# Mutations in a minibinder against a DUF1840 domain-containing protein

The target is a DUF1840 domain-containing protein from Burkholderiales.

Target sequence: MLYKFKSKATGDLIMLEPQGRQILQIMGKEPSAKGIVLASEMPQAIKALQEAVVREEAELEAAQQATQDQAAQETAHKSSAHHISLRQRVVPFIDMLQRAHAENVDVVWGV

Starting binder sequence: SREMAYFLIEKVALKFNTVNLKYHKSPRAPSFSKRVISLIEEQLRLAALGTEEGYRKVYELYLKKNRIIDDFAAAQ

This is the structural model for those sequences.
Amino acid sequence: MLYKFKSKATGDLIMLEPQGRQILQIMGKEPSAKGIVLASEMPQAIKALQEAVVREEAELEAAQQATQDQAAQETAHKSSAHHISLRQRVVPFIDMLQRAHAENVDVVWGV
Amino acid sequence: SREMAYFLIEKVALKFNTVNLKYHKSPRAPSFSKRVISLIEEQLRLAALGTEEGYRKVYELYLKKNRIIDDFAAAQ
Repeated sequence: MLYKFKSKATGDLIMLEPQGRQILQIMGKEPSAKGIVLASEMPQAIKALQEAVVREEAELEAAQQATQDQAAQETAHKSSAHHISLRQRVVPFIDMLQRAHAENVDVVWGV
Repeated sequence: SREMAYFLIEKVALKFNTVNLKYHKSPRAPSFSKRVISLIEEQLRLAALGTEEGYRKVYELYLKKNRIIDDFAAAQ
């Protein structure tokens, strides 16, 4: 299943269900089949997404500092070889929110 | 593998998002968007089969979709 986010300010933005649910939860939205992010909510939604990215990156960095063993570092790097970070997921979505907010239009999904 | 199939599907979706937002004003963007989204939906159906053939087809579509996205971006 795909989440398809739509706005009059941009083209459609898509996410697979697990990632779309993660993004909605970070913004304090119910991960339902349909919903809306109001233009008035977008500044706090963007802040919540940015803070979640900072938090994840700090946790990853702390884990790398705690791992000084070369073999453990190689295993962690290899296990992340097929990894897509939260930053990669949120950057285009934040761009969508910024454009929609600037035009005072909503972002919707499931419609 | 199942993990690899879903990784490839998400990777294409992210590439699509970046390109589609960048060139959303292009007169070709609506047909480009519709085509890529339908192929991603087919990849999800193939991955849900849970078969090696399904996973292989997800990979083949991944290569095809990268080409489609690159060609669209280059034409802008």

All structures and binding effects described here are computed, and none has been measured.

## The first helix and the target's His82–Ile84 segment

With the starting design as the reference, the first mutant has histidine in place of Glu10 and tyrosine in place of Ile37. Glu10, on the binder's first helix, touches target Gln19 and Ile84 and forms a salt bridge with Arg89; Ile37, on the second, meets target Ile14. The pair is predicted to weaken binding. His10 keeps the same neighbours without the salt bridge, while Tyr37 also reaches target Leu2 and Lys4. Lost charge pairing or added bulk could be responsible.

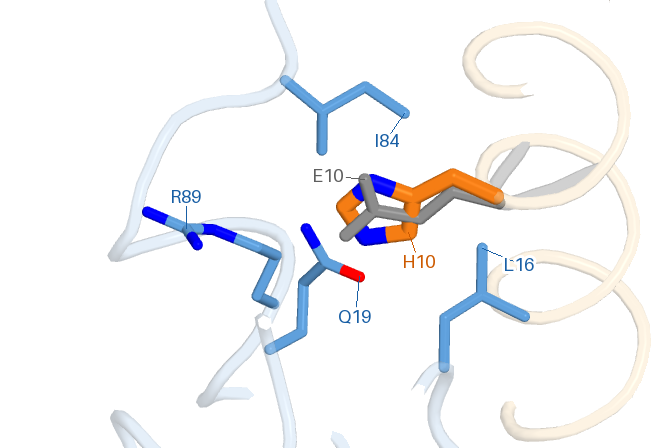
Histidine (orange) in place of binder Glu10 (gray), with target Leu16, Gln19, Ile84 and Arg89 (blue). Dashes in these pictures mark polar contacts in a single prediction; some don't hold up in repeat predictions, and the text doesn't count them.

The next mutant carries tyrosine in place of Phe7 and methionine in place of Lys11. Phe7 lies against target His82, His83 and Ile84, and Lys11 grazes Ile84. The modelled interaction is essentially unchanged, and neither mutation is kept. Tyr7 loses the His83 contact while Met11 settles against Ile84, apparently minor adjustments.

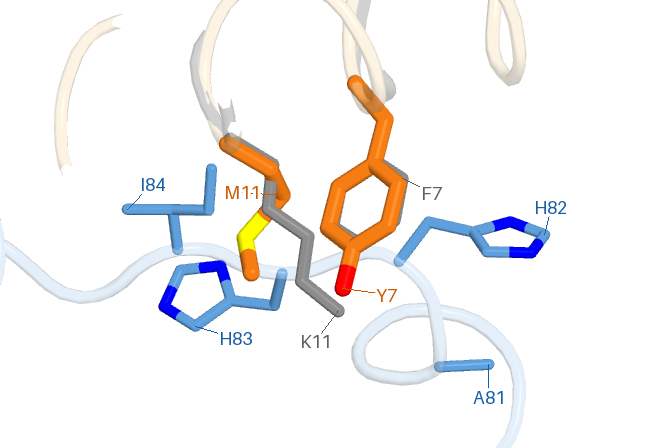
Tyrosine and methionine in place of binder Phe7 and Lys11, with target Ala81 to Ile84.

Phenylalanine in place of Leu14 is combined with glutamine in place of His24. Leu14 contacts target Ile84 and Gln88; His24, in the loop after the first helix, touches target Thr10 and hydrogen-bonds to the Ala9 backbone. This combination is expected to hurt. Phe14 exchanges Ile84 for target Pro92, and Gln24 retains Thr10 but not the hydrogen bond. Either mutation may contribute.

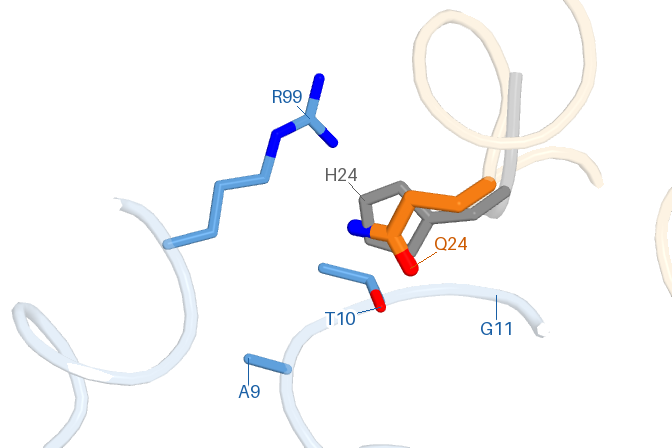
Glutamine in place of binder His24, with target Ala9, Thr10, Gly11 and Arg99.

Tyrosine in place of Phe7, the ring beside target His82, His83 and Ile84, is then tested alone. Predicted binding stays level with the reference. The His83 contact again disappears, which suggests it is dispensable.

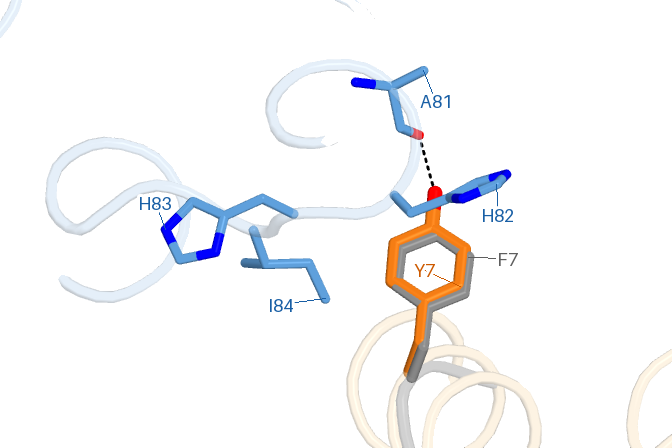
Tyrosine in place of binder Phe7, with target Ala81 to Ile84.

Another mutant has glutamine in place of Lys11, which skims target Ile84, and serine in place of Gly54, a third-helix residue with no stable target contact. Together they are expected neither to help nor to hurt, and are set aside. Gln11 rests more fully on Ile84, to no evident benefit, and Ser54 remains outside the interface.

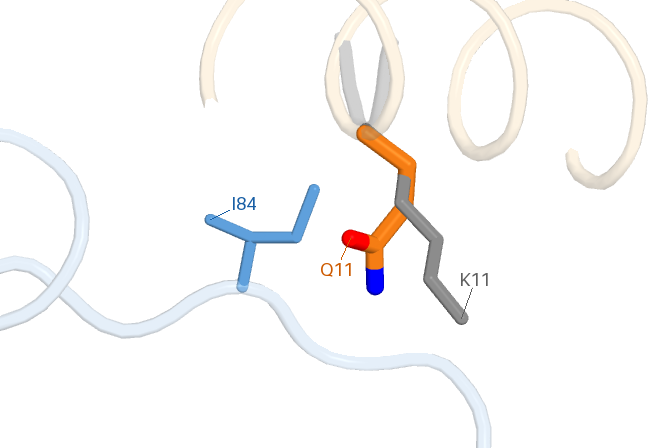
Glutamine in place of binder Lys11, with target Ile84.

## The target's strands

Tryptophan in place of Ile40 enlarges a second-helix side chain that sits on target Leu2 and Ile14. The modelled interaction gets weaker. Trp40 touches the same residues, but binder Ala13 loses its contact with Ile14. The bulky indole probably crowds the site where both helices meet the strands.

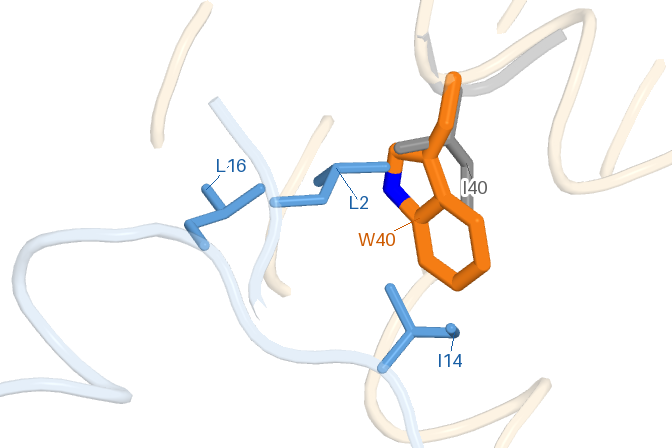
Tryptophan in place of binder Ile40, with target Leu2, Ile14 and Leu16.

Glutamine in place of Glu41 neutralizes a residue that contacts target Leu2 and forms a salt bridge with Lys4. No appreciable change in binding is predicted, and the reference stands. Gln41 loses the bridge and only brushes Leu2. The ion pair may be worth little, as is common when water competes for the charges.

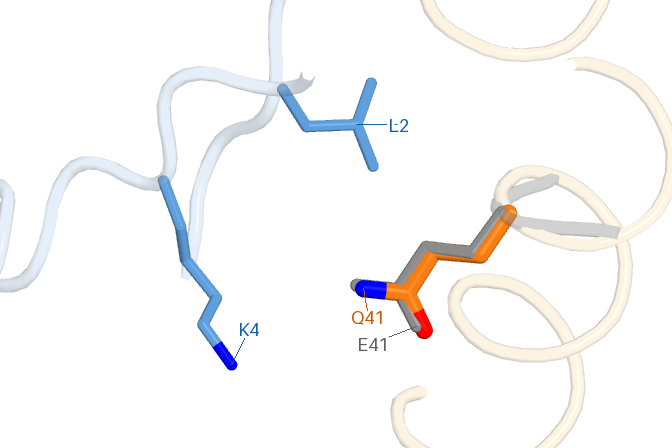
Glutamine in place of binder Glu41, with target Leu2 and Lys4.

On the first helix, methionine in place of Ala13 accompanies tryptophan in place of Asn17. Ala13 touches target Ile14; Asn17 lies among target Leu13, Ile14 and Pro92 and hydrogen-bonds to the Ile14 backbone. These mutations are predicted to impair binding severely. Met13 extends to target Met15 and Leu16, while Trp17 loses the hydrogen bond and spreads over target Thr10, Asp12, Leu13, Pro92, Asp95 and Met96. The backbone of binder Leu21 also loses its hydrogen bond to target Arg99. Wider contact seemingly cannot replace a close polar fit, although the two mutations are not separated.

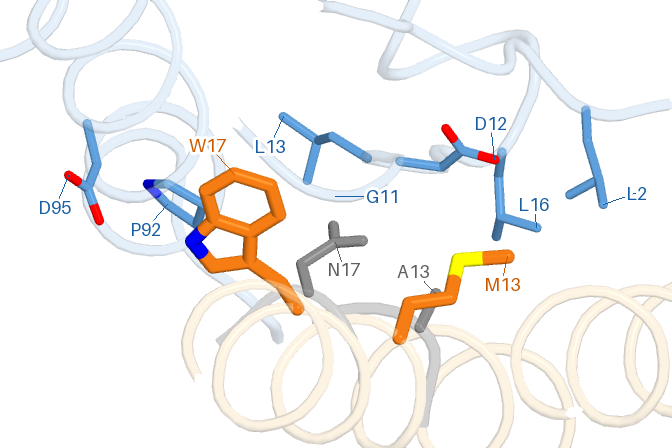
Tryptophan and methionine in place of binder Asn17 and Ala13, with target residues including Asp12, Leu13, Leu16, Pro92 and Asp95.

## The target's His82 edge and Leu2–Ile14 patch

Arginine in place of Glu3 reverses a charge near the binder's amino terminus, where the glutamate has no persistent target contact. The mutation is predicted to improve binding, and this mutant becomes the reference. Arg3 makes only glancing contact with target His82, so the contacts explain little; longer-range electrostatics may be involved.

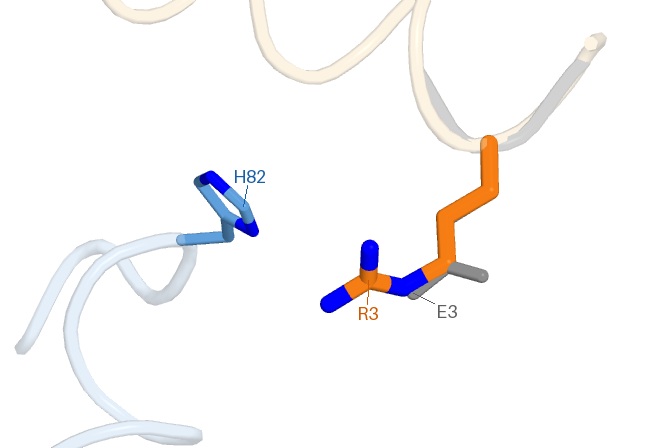
Arginine in place of binder Glu3, with target His82.

In the Arg3 background, tyrosine in place of Phe7 again alters the ring facing target His82, His83 and Ile84. The modelled interaction is about as strong as before, so phenylalanine stays. Here Tyr7 preserves all of these contacts, and its hydroxyl seems to add little.

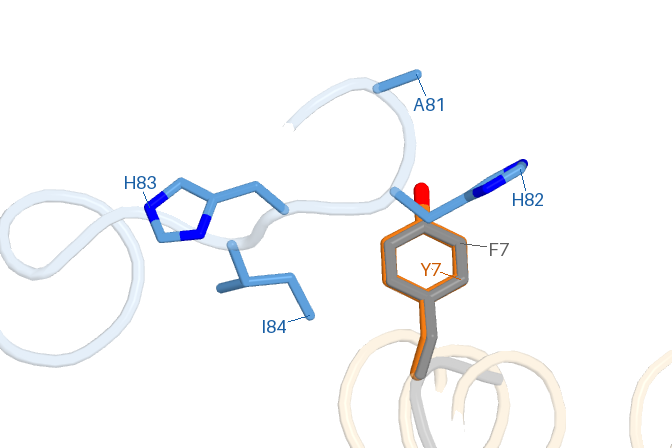
Tyrosine in place of binder Phe7, beside target Ala81, His82, His83 and Ile84.

Valine in place of Ile40 shortens the side chain resting on target Leu2 and Ile14. This is predicted to strengthen binding, and Val40 joins Arg3 in the reference. Valine keeps both contacts. Taken with the tryptophan mutant, the result suggests a confined space that a compact hydrophobic residue fills with less strain.

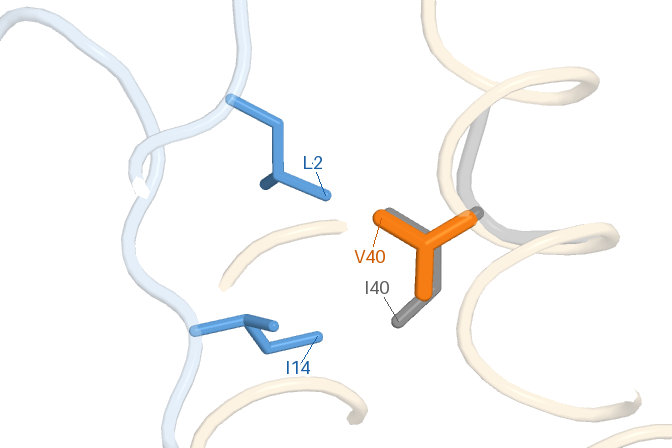
Valine in place of binder Ile40, with target Leu2 and Ile14.

Tyrosine in place of Phe7 is next paired with isoleucine in place of Lys65. Phe7 still meets target His82, His83 and Ile84, whereas Lys65, on the third helix, has no lasting target contact. The pair is expected to help, and both mutations enter the reference. Tyr7 gives up His83, Ile65 stays off the interface, and binder Leu21 loses contact with target Pro92, none of which explains the gain. Tyrosine's earlier neutrality hints at an indirect effect of Ile65, but that mutation is not tested alone.

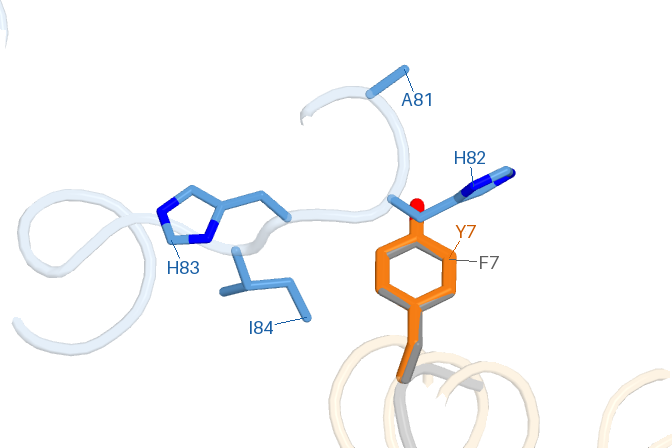
Tyrosine in place of binder Phe7, near target Ala81 to Ile84.

## The target's Ala9–Asp12 loop

Histidine in place of Asn20 changes a first-helix residue that hydrogen-bonds to the backbone of target Asp12. Predicted binding holds steady, and the mutation is not adopted. His20 keeps the bond and leans on target Gly11 and Asp12, while binder Leu21 shifts partners and binder His24 loses its hydrogen bond to target Ala9. The gains and losses may cancel.

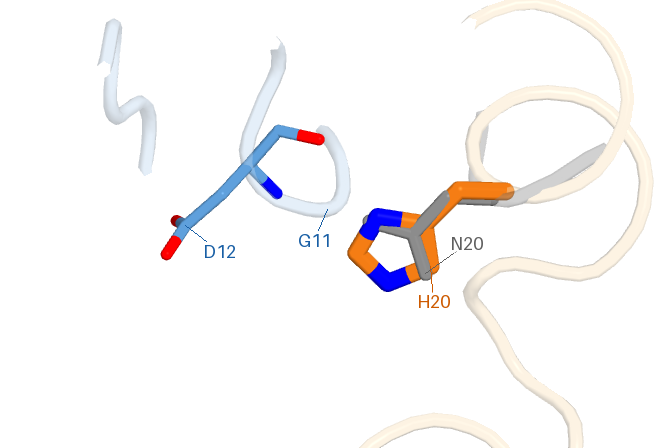
Histidine in place of binder Asn20, with target Gly11 and Asp12.

## The surface around target Ile84 and Leu16

Isoleucine in place of Lys11 puts a hydrophobic group where lysine only just reaches target Ile84. The modelled interaction gets neither stronger nor weaker, and lysine remains. Ile11 sits against Ile84, as methionine and glutamine do, so extra packing here appears unimportant.

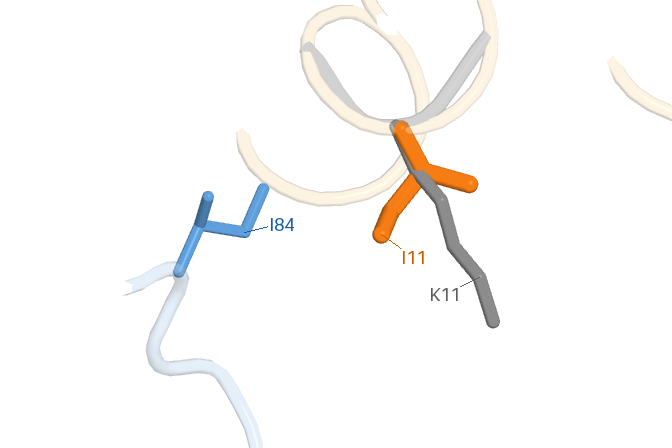
Isoleucine in place of binder Lys11, with target Ile84.

Histidine in place of Leu14 introduces a polar ring where leucine contacts target Ile84 and Gln88. Little effect is expected, and the reference is retained. His14 trades Ile84 for target Pro92, while binder Tyr7 and Leu21 regain target His83 and Pro92, respectively. These contacts may compensate for the one lost.

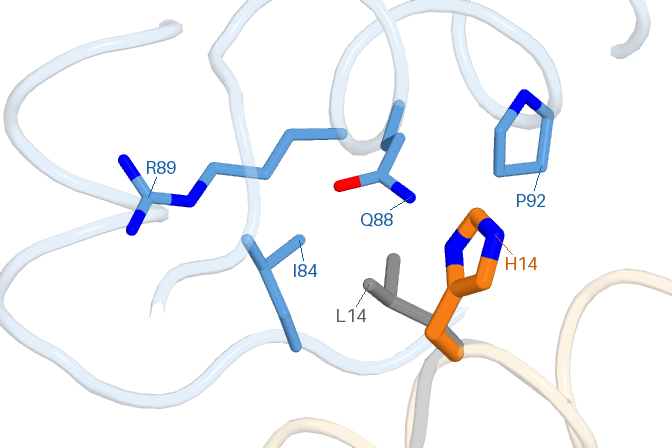
Histidine in place of binder Leu14, with target Ile84, Gln88, Arg89 and Pro92.

Phenylalanine in place of Tyr6 removes the hydroxyl from a first-helix ring that grazes target Leu16. Binding is predicted to be much the same, so tyrosine is kept. Phe6 is equally peripheral, which probably makes the hydroxyl immaterial.

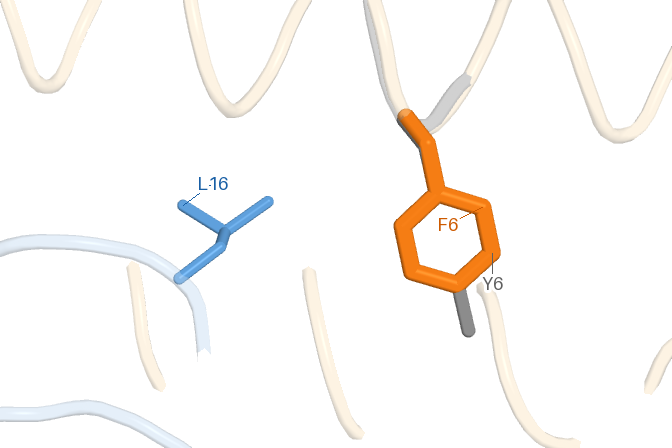
Phenylalanine in place of binder Tyr6, with target Leu16.

Glutamate in place of Tyr7 removes the ring lying on target His82 and Ile84. The modelled interaction is comparable to that of the reference, which stays. Glu7 scarcely reaches either residue, but binder Lys11 now rests on Ile84, perhaps making up the difference.

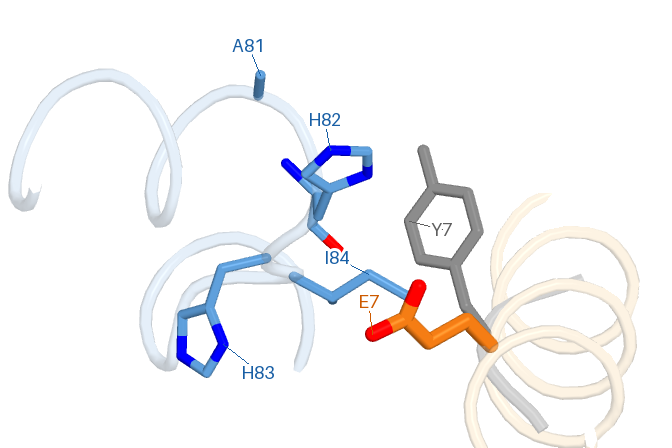
Glutamate in place of binder Tyr7, with target Ala81 to Ile84.

## The whole interface

The best design has arginine in place of Glu3, tyrosine in place of Phe7, valine in place of Ile40 and isoleucine in place of Lys65. Its interface is modelled with confidence, and its predicted binding is far better than that of the starting design.

Final binder sequence: SRRMAYYLIEKVALKFNTVNLKYHKSPRAPSFSKRVISLVEEQLRLAALGTEEGYRKVYELYLKINRIIDDFAAAQ

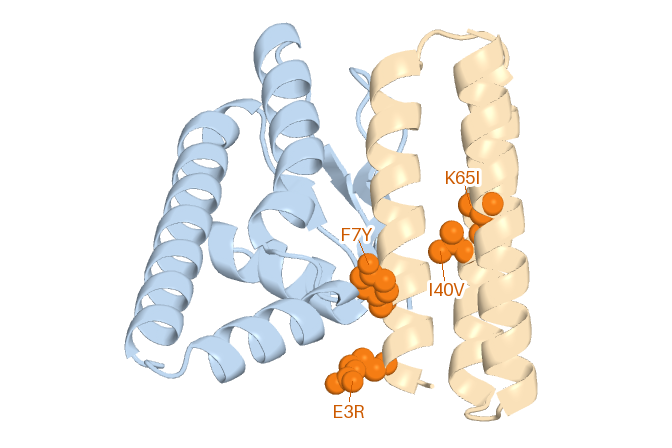
The final complex, with the target pale blue, the binder pale orange and side chains that differ from the start as orange spheres.

The predictions favor a binder that covers the target's hydrophobic strand residues Leu2, Ile14 and Leu16 with closely fitting nonpolar side chains, here binder Ile9, Ala13, Phe16, Ile37, Val40 and Leu44. At binder position 40, valine is preferred to isoleucine, and isoleucine to tryptophan.

Beside this patch, polar binder residues Asn17, Asn20 and His24 hydrogen-bond to the target backbone, and binder Glu10 pairs with target Arg89. The predictions favor keeping Glu10, Asn17 and His24 and avoiding bulk at positions 13, 17 and 37, although this evidence comes entirely from double mutants.

At the periphery, they favor arginine over glutamate at binder position 3, and Tyr7 together with Ile65. Binder positions 6, 7, 11 and 41 tolerate the replacements tried, as do 14 and 20 for histidine. The main thing to avoid is a large side chain forced against the target's strands, even when it adds contacts.